The target is a cupin domain protein from Gimesia.

Target sequence: MTDEPEPLKDASHLYEVERTEYHAQRPGFRIIELQISPTQNVPWHFHSQIQDTFYVIEGVLKIYLQDPQEEITLNAGETYSVQPRRPHLVTNAATSSTTFLVLQGIGEYDFVPLNEEAH

Starting nanobody: QVQLVESGGGVVQAGGSLRLSCAASGSGIRVNAMAWYRQAPGNVRRLVAAIEWFFDDANYEDSVRGRFTISRDNAENTVSLQMNSLKPEDTAIYYCNVDVYLIESGRSFTSWGQGTQVTVSS

Folding the sequences together gives this model.
Amino acid sequence: MTDEPEPLKDASHLYEVERTEYHAQRPGFRIIELQISPTQNVPWHFHSQIQDTFYVIEGVLKIYLQDPQEEITLNAGETYSVQPRRPHLVTNAATSSTTFLVLQGIGEYDFVPLNEEAH
Amino acid sequence: QVQLVESGGGVVQAGGSLRLSCAASGSGIRVNAMAWYRQAPGNVRRLVAAIEWFFDDANYEDSVRGRFTISRDNAENTVSLQMNSLKPEDTAIYYCNVDVYLIESGRSFTSWGQGTQVTVSS
Repeated sequence: MTDEPEPLKDASHLYEVERTEYHAQRPGFRIIELQISPTQNVPWHFHSQIQDTFYVIEGVLKIYLQDPQEEITLNAGETYSVQPRRPHLVTNAATSSTTFLVLQGIGEYDFVPLNEEAH
Repeated sequence: QVQLVESGGGVVQAGGSLRLSCAASGSGIRVNAMAWYRQAPGNVRRLVAAIEWFFDDANYEDSVRGRFTISRDNAENTVSLQMNSLKPEDTAIYYCNVDVYLIESGRSFTSWGQGTQVTVSS
């Protein structure tokens, strides 16, 4: 195991969204509703233990992934799950706000940002 | 802290062209995305075009597709909007919007420009 970026237990201060609403926040499990503008995104990161499951309520979500490289586009009602330790970037590909759920679990939440100052 | 400098607005006859430019500046920033929005009198601010910086992926409102082209200059952290075949309906204040990453803190946030008027006369 090599050194990794420092994990964060709370990432709410790391990026802007239009709206956040928690539908569930229990030990080892969270359901969060996010609304992002066409310019906003959830920056490159991964989670050490939890799976993210995205469910699009309205708009178009575009997820860029690594390990392996992949691009996923989700329309309303569609879902996609990102396994632990898989880097991903979450963006809005609609021309208006996109609203989606992130179901996070099972396990201790963290947020491991990718270091863009790689040497 | 991010500063946005918009330019290129003005008055033009229908069928004409304008090019808007917006440069993002700040210490230790990396642009994640930039966009142009517009607001006509009595209306809400709406997206015109957006570009994801790293992937160079562009997205356009339906009414401008084929007439407007958004492009980026990585070296200058500058987004441009080439507006061709302008119509009176394109009259609005155009706002630059950026999502930036602060390298030292790892934070991202958005910022708005002050707006530049585009007026298309018939």

All structures and binding changes here come from a model's prediction of each variant's interface, not from measurement.

## Design 1: G106S and T110V

With G106S and T110V in CDR3, predicted affinity is much lower than for the starting nanobody, which remains the running best. Originally, G106 grazes target L14, and T110 hydrogen-bonds to target E16 through both backbone and side chain. Valine lacks threonine's hydroxyl, but the variant has no reliable modelled complex to show whether that matters.

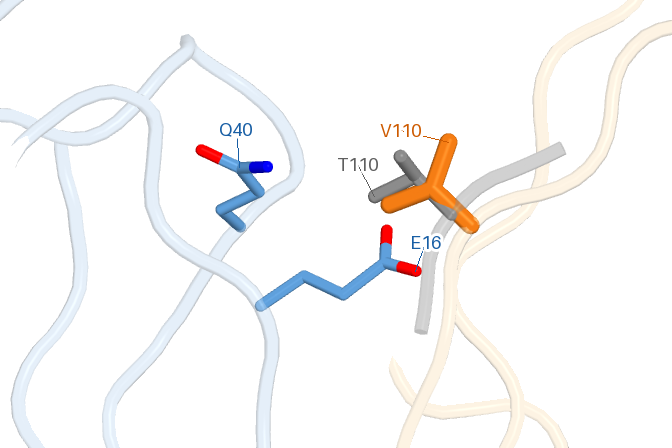
T110V beside target E16 and Q40, with the old side chain gray, the new one orange and target residues blue. Here and below, any dashes link polar atoms that lie close in one sampled model; the text goes by what most predictions agree on, which may be fewer bonds.

## Design 2: F55R and N97R

Swapping in F55R in CDR2 and N97R in CDR3 has a strongly negative predicted effect. In the running best, F55 rests against target W44, Y64 and L89, while N97 hydrogen-bonds to target T39. The variant cannot be placed confidently, though a charged arginine is plausibly a poor match for that hydrophobic patch.

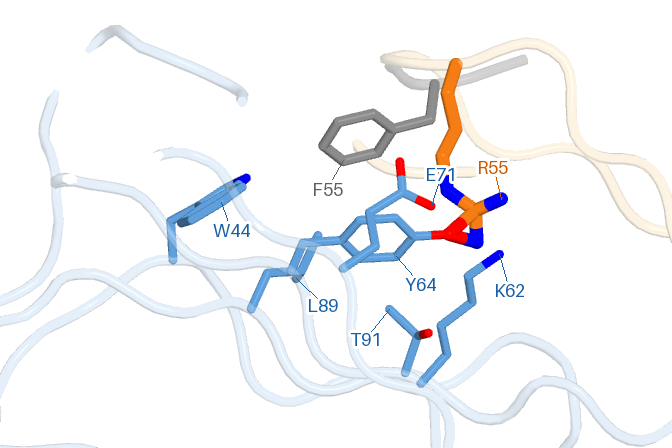
F55R among target W44, K62, Y64, E71, L89 and T91.

## Design 3: A33R and I103T

A33R in CDR1 and I103T in CDR3 give much lower predicted affinity. A33 sits at the edge of target T39, whereas I103 has no lasting target contact. Arginine may be too bulky for the alanine's space, but the new binding geometry is unresolved.

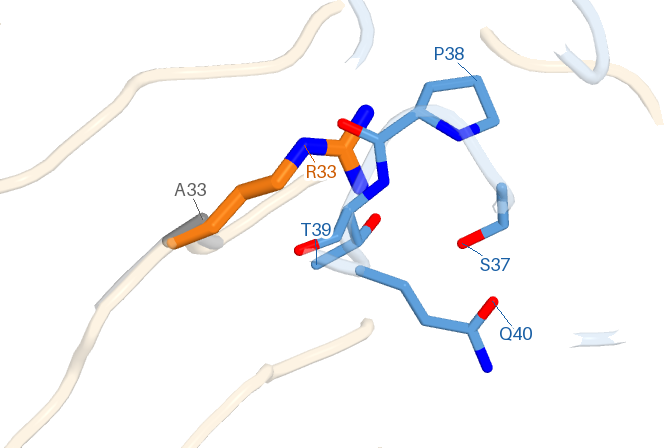
A33R laid onto the earlier pose, near target S37, P38, T39 and Q40.

## Design 4: N97R and D99N

Predicted affinity is essentially unchanged by the CDR3 swaps N97R and D99N, so they are not carried forward. R97 keeps the hydrogen bond to target T39 and adds one to target S37. N99 bonds to the backbone of target T39, replacing the aspartate's bond to target N41. Since arginine fits at 97 here, F55R looks the likelier problem in design 2.

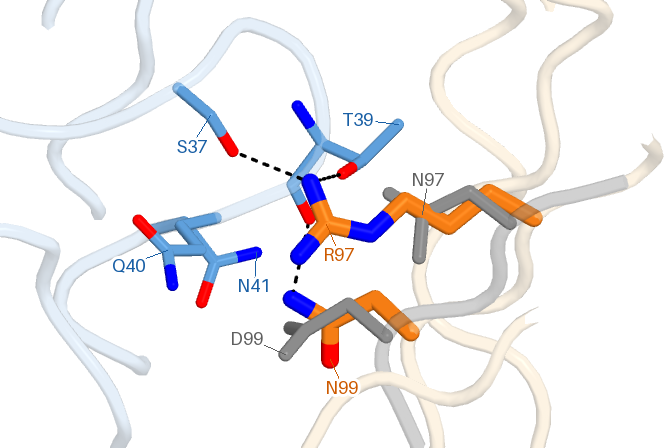
D99N and N97R with target S37, T39, Q40 and N41.

## Design 5: N32H and T110Y

Pairing N32H in CDR1 with T110Y in CDR3 lowers predicted affinity sharply. N32 only brushes target N41, while T110 bonds to target E16. Both replacements bring rings that could crowd the interface, although there is no dependable structure to confirm this.

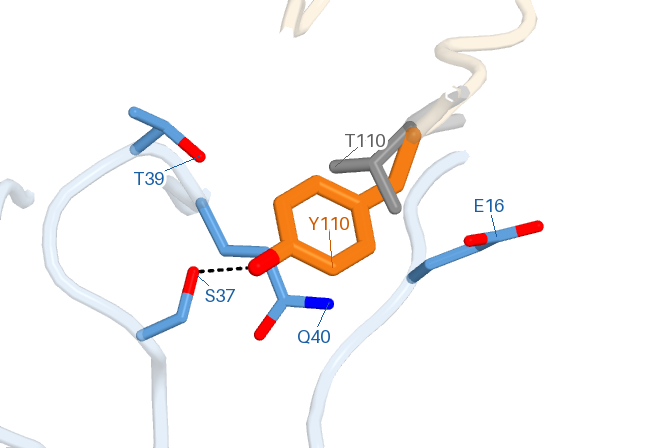
T110Y near target E16, S37, T39 and Q40.

## Design 6: G106L and F109M

The predicted effect of G106L and F109M, both in CDR3, is neutral, and the running best stays. Where glycine grazed target L14, leucine lies against target P113. Methionine gives up most of the phenylalanine's contact with target E16. These changes may offset each other, or both may be minor.

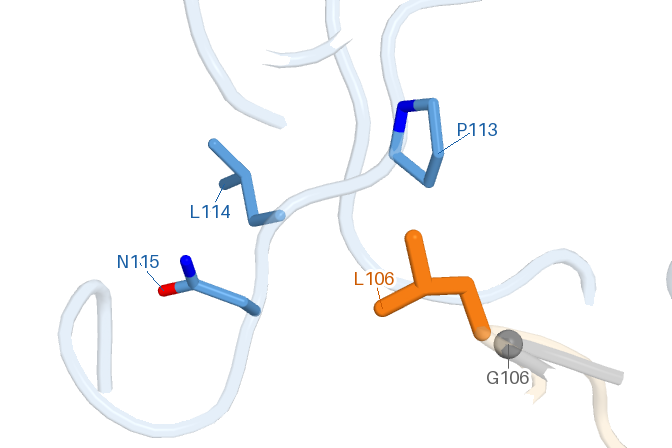
G106L alongside target P113, L114 and N115.

## Design 7: F55I and N59W

Two CDR2 swaps, F55I and N59W, leave predicted affinity far lower. Isoleucine removes the ring that meets target W44, Y64 and L89. Tryptophan replaces a small amide that hydrogen-bonds to the backbone of target A93 and A94. Either loss could matter, and the new contacts are too uncertain to read.

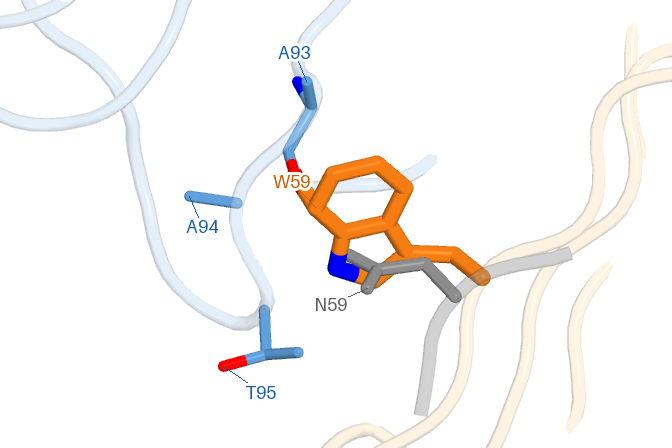
N59W next to target A93, A94 and T95.

## Design 8: D99S and T110L

With D99S and T110L in CDR3, predicted affinity holds about level, and neither swap is kept. S99 trades the bond to target N41 for one to the backbone of target T39. L110 loses the side-chain bond to target E16 but keeps the backbone one, and it leans on target T39 and Q40. The threonine hydroxyl thus seems dispensable, at least in this pairing.

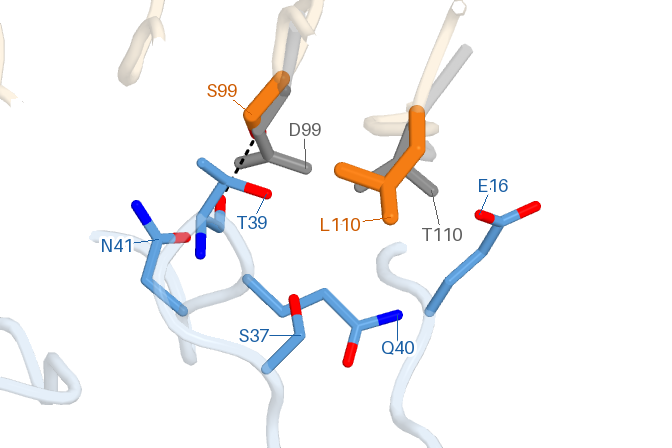
T110L and D99S with target E16, S37, T39, Q40 and N41.

## Design 9: A58T and F109Y

A58T in CDR2 and F109Y in CDR3 give higher predicted affinity, making this the running best. Position 58 has no stable target contact before or after, and Y109 touches target E16 less than phenylalanine does, so the local contacts do not explain the gain.

Elsewhere, binder A33 settles against target T39, and binder F54 against target N41 and L89. Binder E52 and N97 lose their packing with target T91 and T39, respectively. A small shift in how the nanobody sits may be responsible.

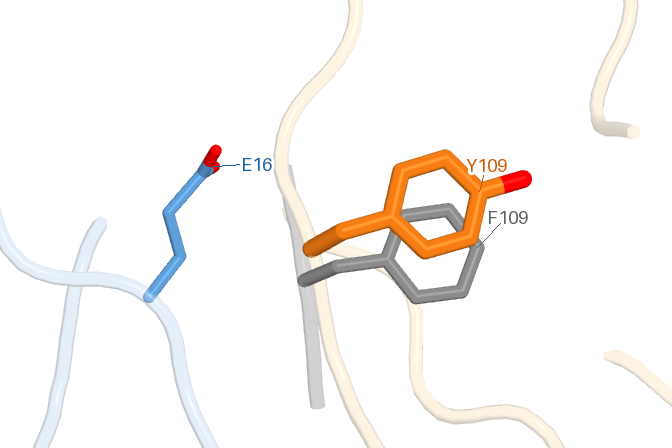
F109Y beside target E16.

## Design 10: N59S and R107Y

The predicted effect of N59S in CDR2 with R107Y in CDR3 is strongly negative. Serine may be too short to reach the backbone of target A93 and A94 as asparagine does. Tyrosine puts a rigid ring where a flexible arginine lies along target H13 and L14. No trustworthy complex emerges to separate these possibilities.

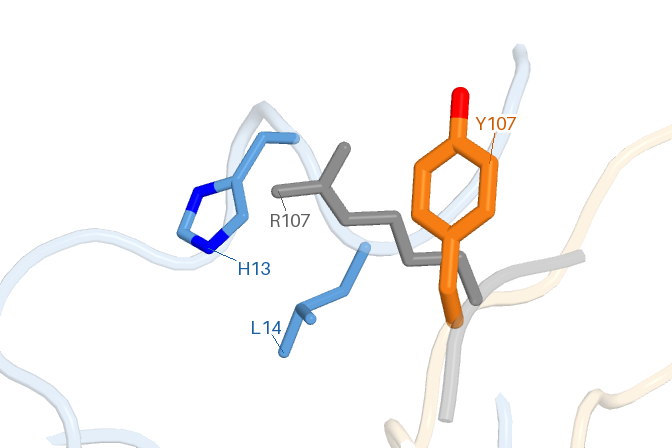
R107Y with target H13 and L14.

## Design 11: R107K and T110P

R107K and T110P in CDR3 send predicted affinity much lower. Lysine keeps the positive charge beside target H13 and L14. Proline, however, has no backbone NH and constrains the chain, so it could disrupt the backbone bond from position 110 to target E16. That remains an inference, as the variant's placement is uncertain.

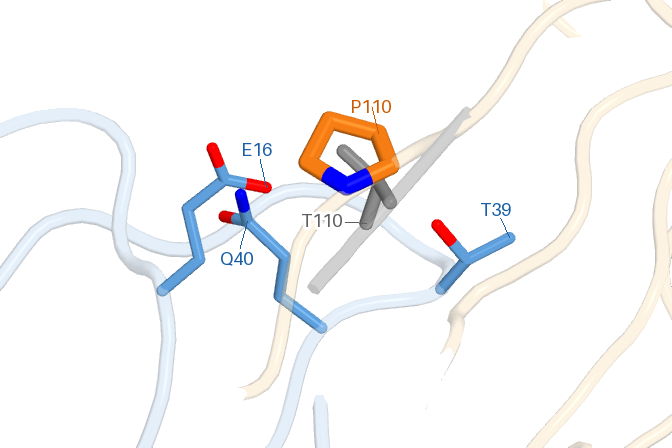
T110P overlaid on the earlier pose, near target E16, T39 and Q40.

## Design 12: A33S and A35G

Predicted affinity is far lower with the CDR1 swaps A33S and A35G. S33 exchanges alanine's packing against target T39 for a hydrogen bond to its backbone, while position 35 still only skims that residue. Binder Y37 gains contacts with target T39, but binder D99 loses its packing there, and binder F54 shifts from target N41 to W44. The new hydrogen bonds apparently fail to compensate for this rearrangement, or for flexibility added by glycine.

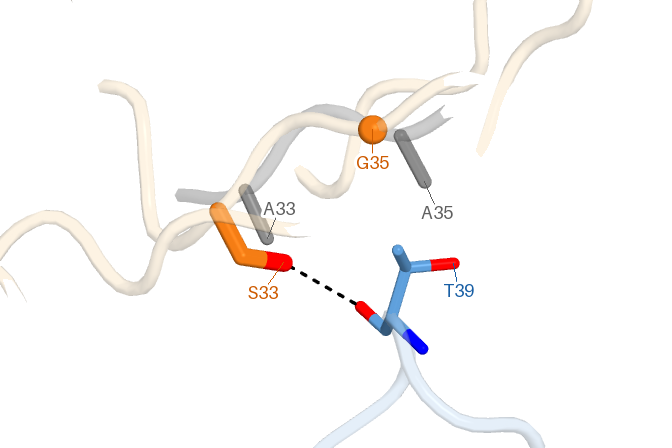
A33S and A35G around target T39.

## Design 13: N59Y and D99E

Combining N59Y in CDR2 with D99E in CDR3 has a large negative predicted effect. Tyrosine replaces the amide bonded to target A93 and A94, and glutamate lengthens the side chain beside target T39 and N41. There is no convincing bound structure, but three different replacements of N59 have now accompanied large drops. This suggests the asparagine matters, though each came with a second swap.

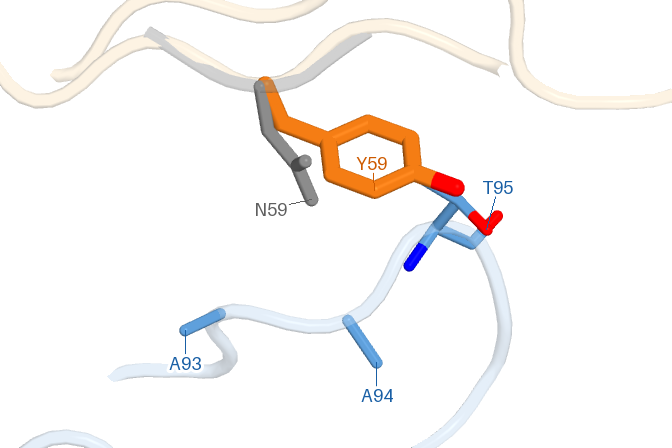
N59Y placed on the earlier pose, beside target A93, A94 and T95.

## Design 14: F54R and I103L

The predicted effect of F54R in CDR2 and I103L in CDR3 is positive, and both join the running best. F54 lies against target N41 and L89. Arginine keeps the L89 contact and adds a salt bridge to target E116, while binder F55 and Y101 regain packing with target L89 and E116, respectively. Position 103 has no consistent contact either way, so charge pairing is a plausible explanation, though F54R is not tested alone.

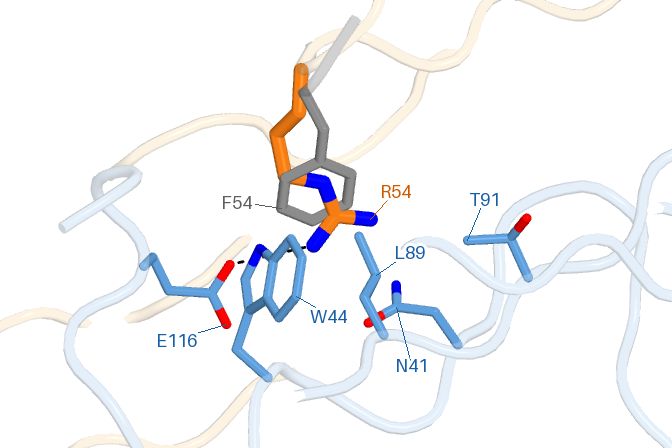
F54R among target N41, W44, L89, T91 and E116.

## Design 15: M34E and E52K

M34E in CDR1 and E52K in CDR2 give lower predicted affinity. E52 only skirts target Y64 and T91, whereas lysine presses on T91 and bonds to the backbone of target P38 and N92. However, binder R54 loses target L89 and E116, the latter now pairing with binder R30, and binder F55 loses target W44. These losses may outweigh the new bonds. Position 34 remains marginal to target T39, but it usually faces a nanobody's core, where glutamate would be unfavorable.

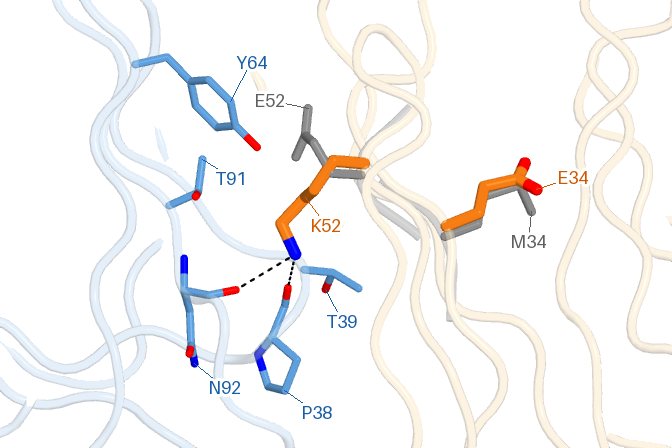
E52K and M34E with target P38, T39, Y64, T91 and N92.

## Design 16: D99N and Y101R

With D99N and Y101R in CDR3, predicted affinity is higher, and this becomes the running best. N99 again bonds to the backbone of target T39 in place of target N41. R101 exchanges the tyrosine's packing against target E116 for a hydrogen bond to the backbone of target L114. Some packing with target L89 and Q40 is lost elsewhere.

Both swaps make the binder more positive, which may suit the acidic stretch at target E116 and E117. Their separate contributions are unknown.

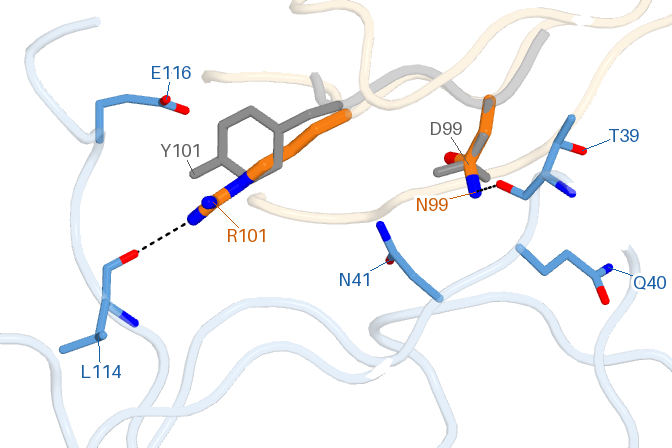
D99N and Y101R near target T39, Q40, N41, L114 and E116.

## Design 17: R101W and L103N

The CDR3 swaps R101W and L103N have a negative predicted effect and are dropped. Tryptophan loses the arginine's bond to target L114 and finds no stable substitute. Asparagine gives up the leucine's faint contact with target E116, and binder S108 stops packing against target Y15. The result is consistent with a useful role for R101.

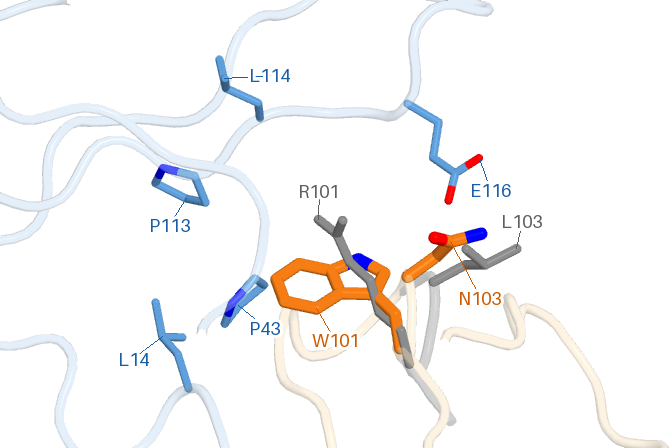
R101W and L103N with target L14, P43, P113, L114 and E116.

## What the predictions favor

The best overall is design 16, whose predicted affinity is much higher than that of the start. It carries F54R, A58T, D99N, Y101R, I103L and F109Y.

Final sequence: QVQLVESGGGVVQAGGSLRLSCAASGSGIRVNAMAWYRQAPGNVRRLVAAIEWRFDDTNYEDSVRGRFTISRDNAENTVSLQMNSLKPEDTAIYYCNVNVRLLESGRSYTSWGQGTQVTVSS

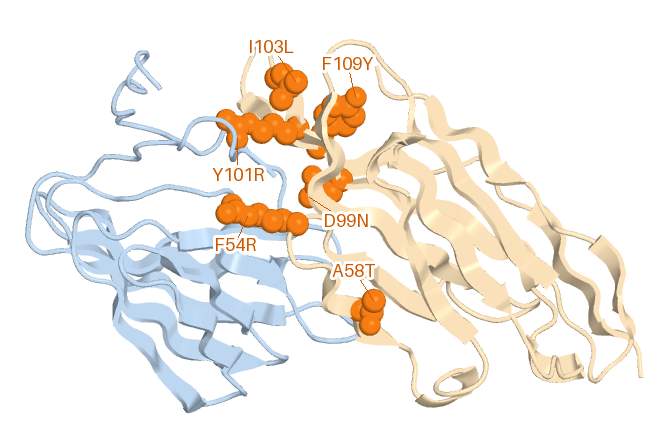
The final complex, with the target pale blue, the binder pale orange and side chains that differ from the start as orange spheres.

The final interface is confidently modelled and rich in hydrogen bonds to the target's backbone. The predictions favor asparagine at binder 59 for target A93 and A94, a short polar residue at binder 99 for target T39, and arginine at binder 101 for target L114. Binder N97 also bonds to target T39, with small binder A33 packed alongside. Binder R107, S108 and T110 bond along target H13 to E16, partly through their own backbone.

For packing, the favored residues are an aromatic at binder 55 against target W44 and Y64, and the never-varied framework L47 against target P38 and T95. Binder D57, also unvaried, pairs with target K62 and Y64. Positive charge appears welcome toward target E116 and E117, which both form salt bridges with binder R30. Binder R54 can reach E116 too, although in the final model its contact is with target W44.

Because all swaps came in pairs, the cautions are tentative. The predictions argue against replacing binder F55 or N59, altering the alanines at 33 and 35, changing R107, or introducing M34E with E52K. At binder 110, leucine is tolerated, while valine, tyrosine and proline all accompany much lower predicted affinity.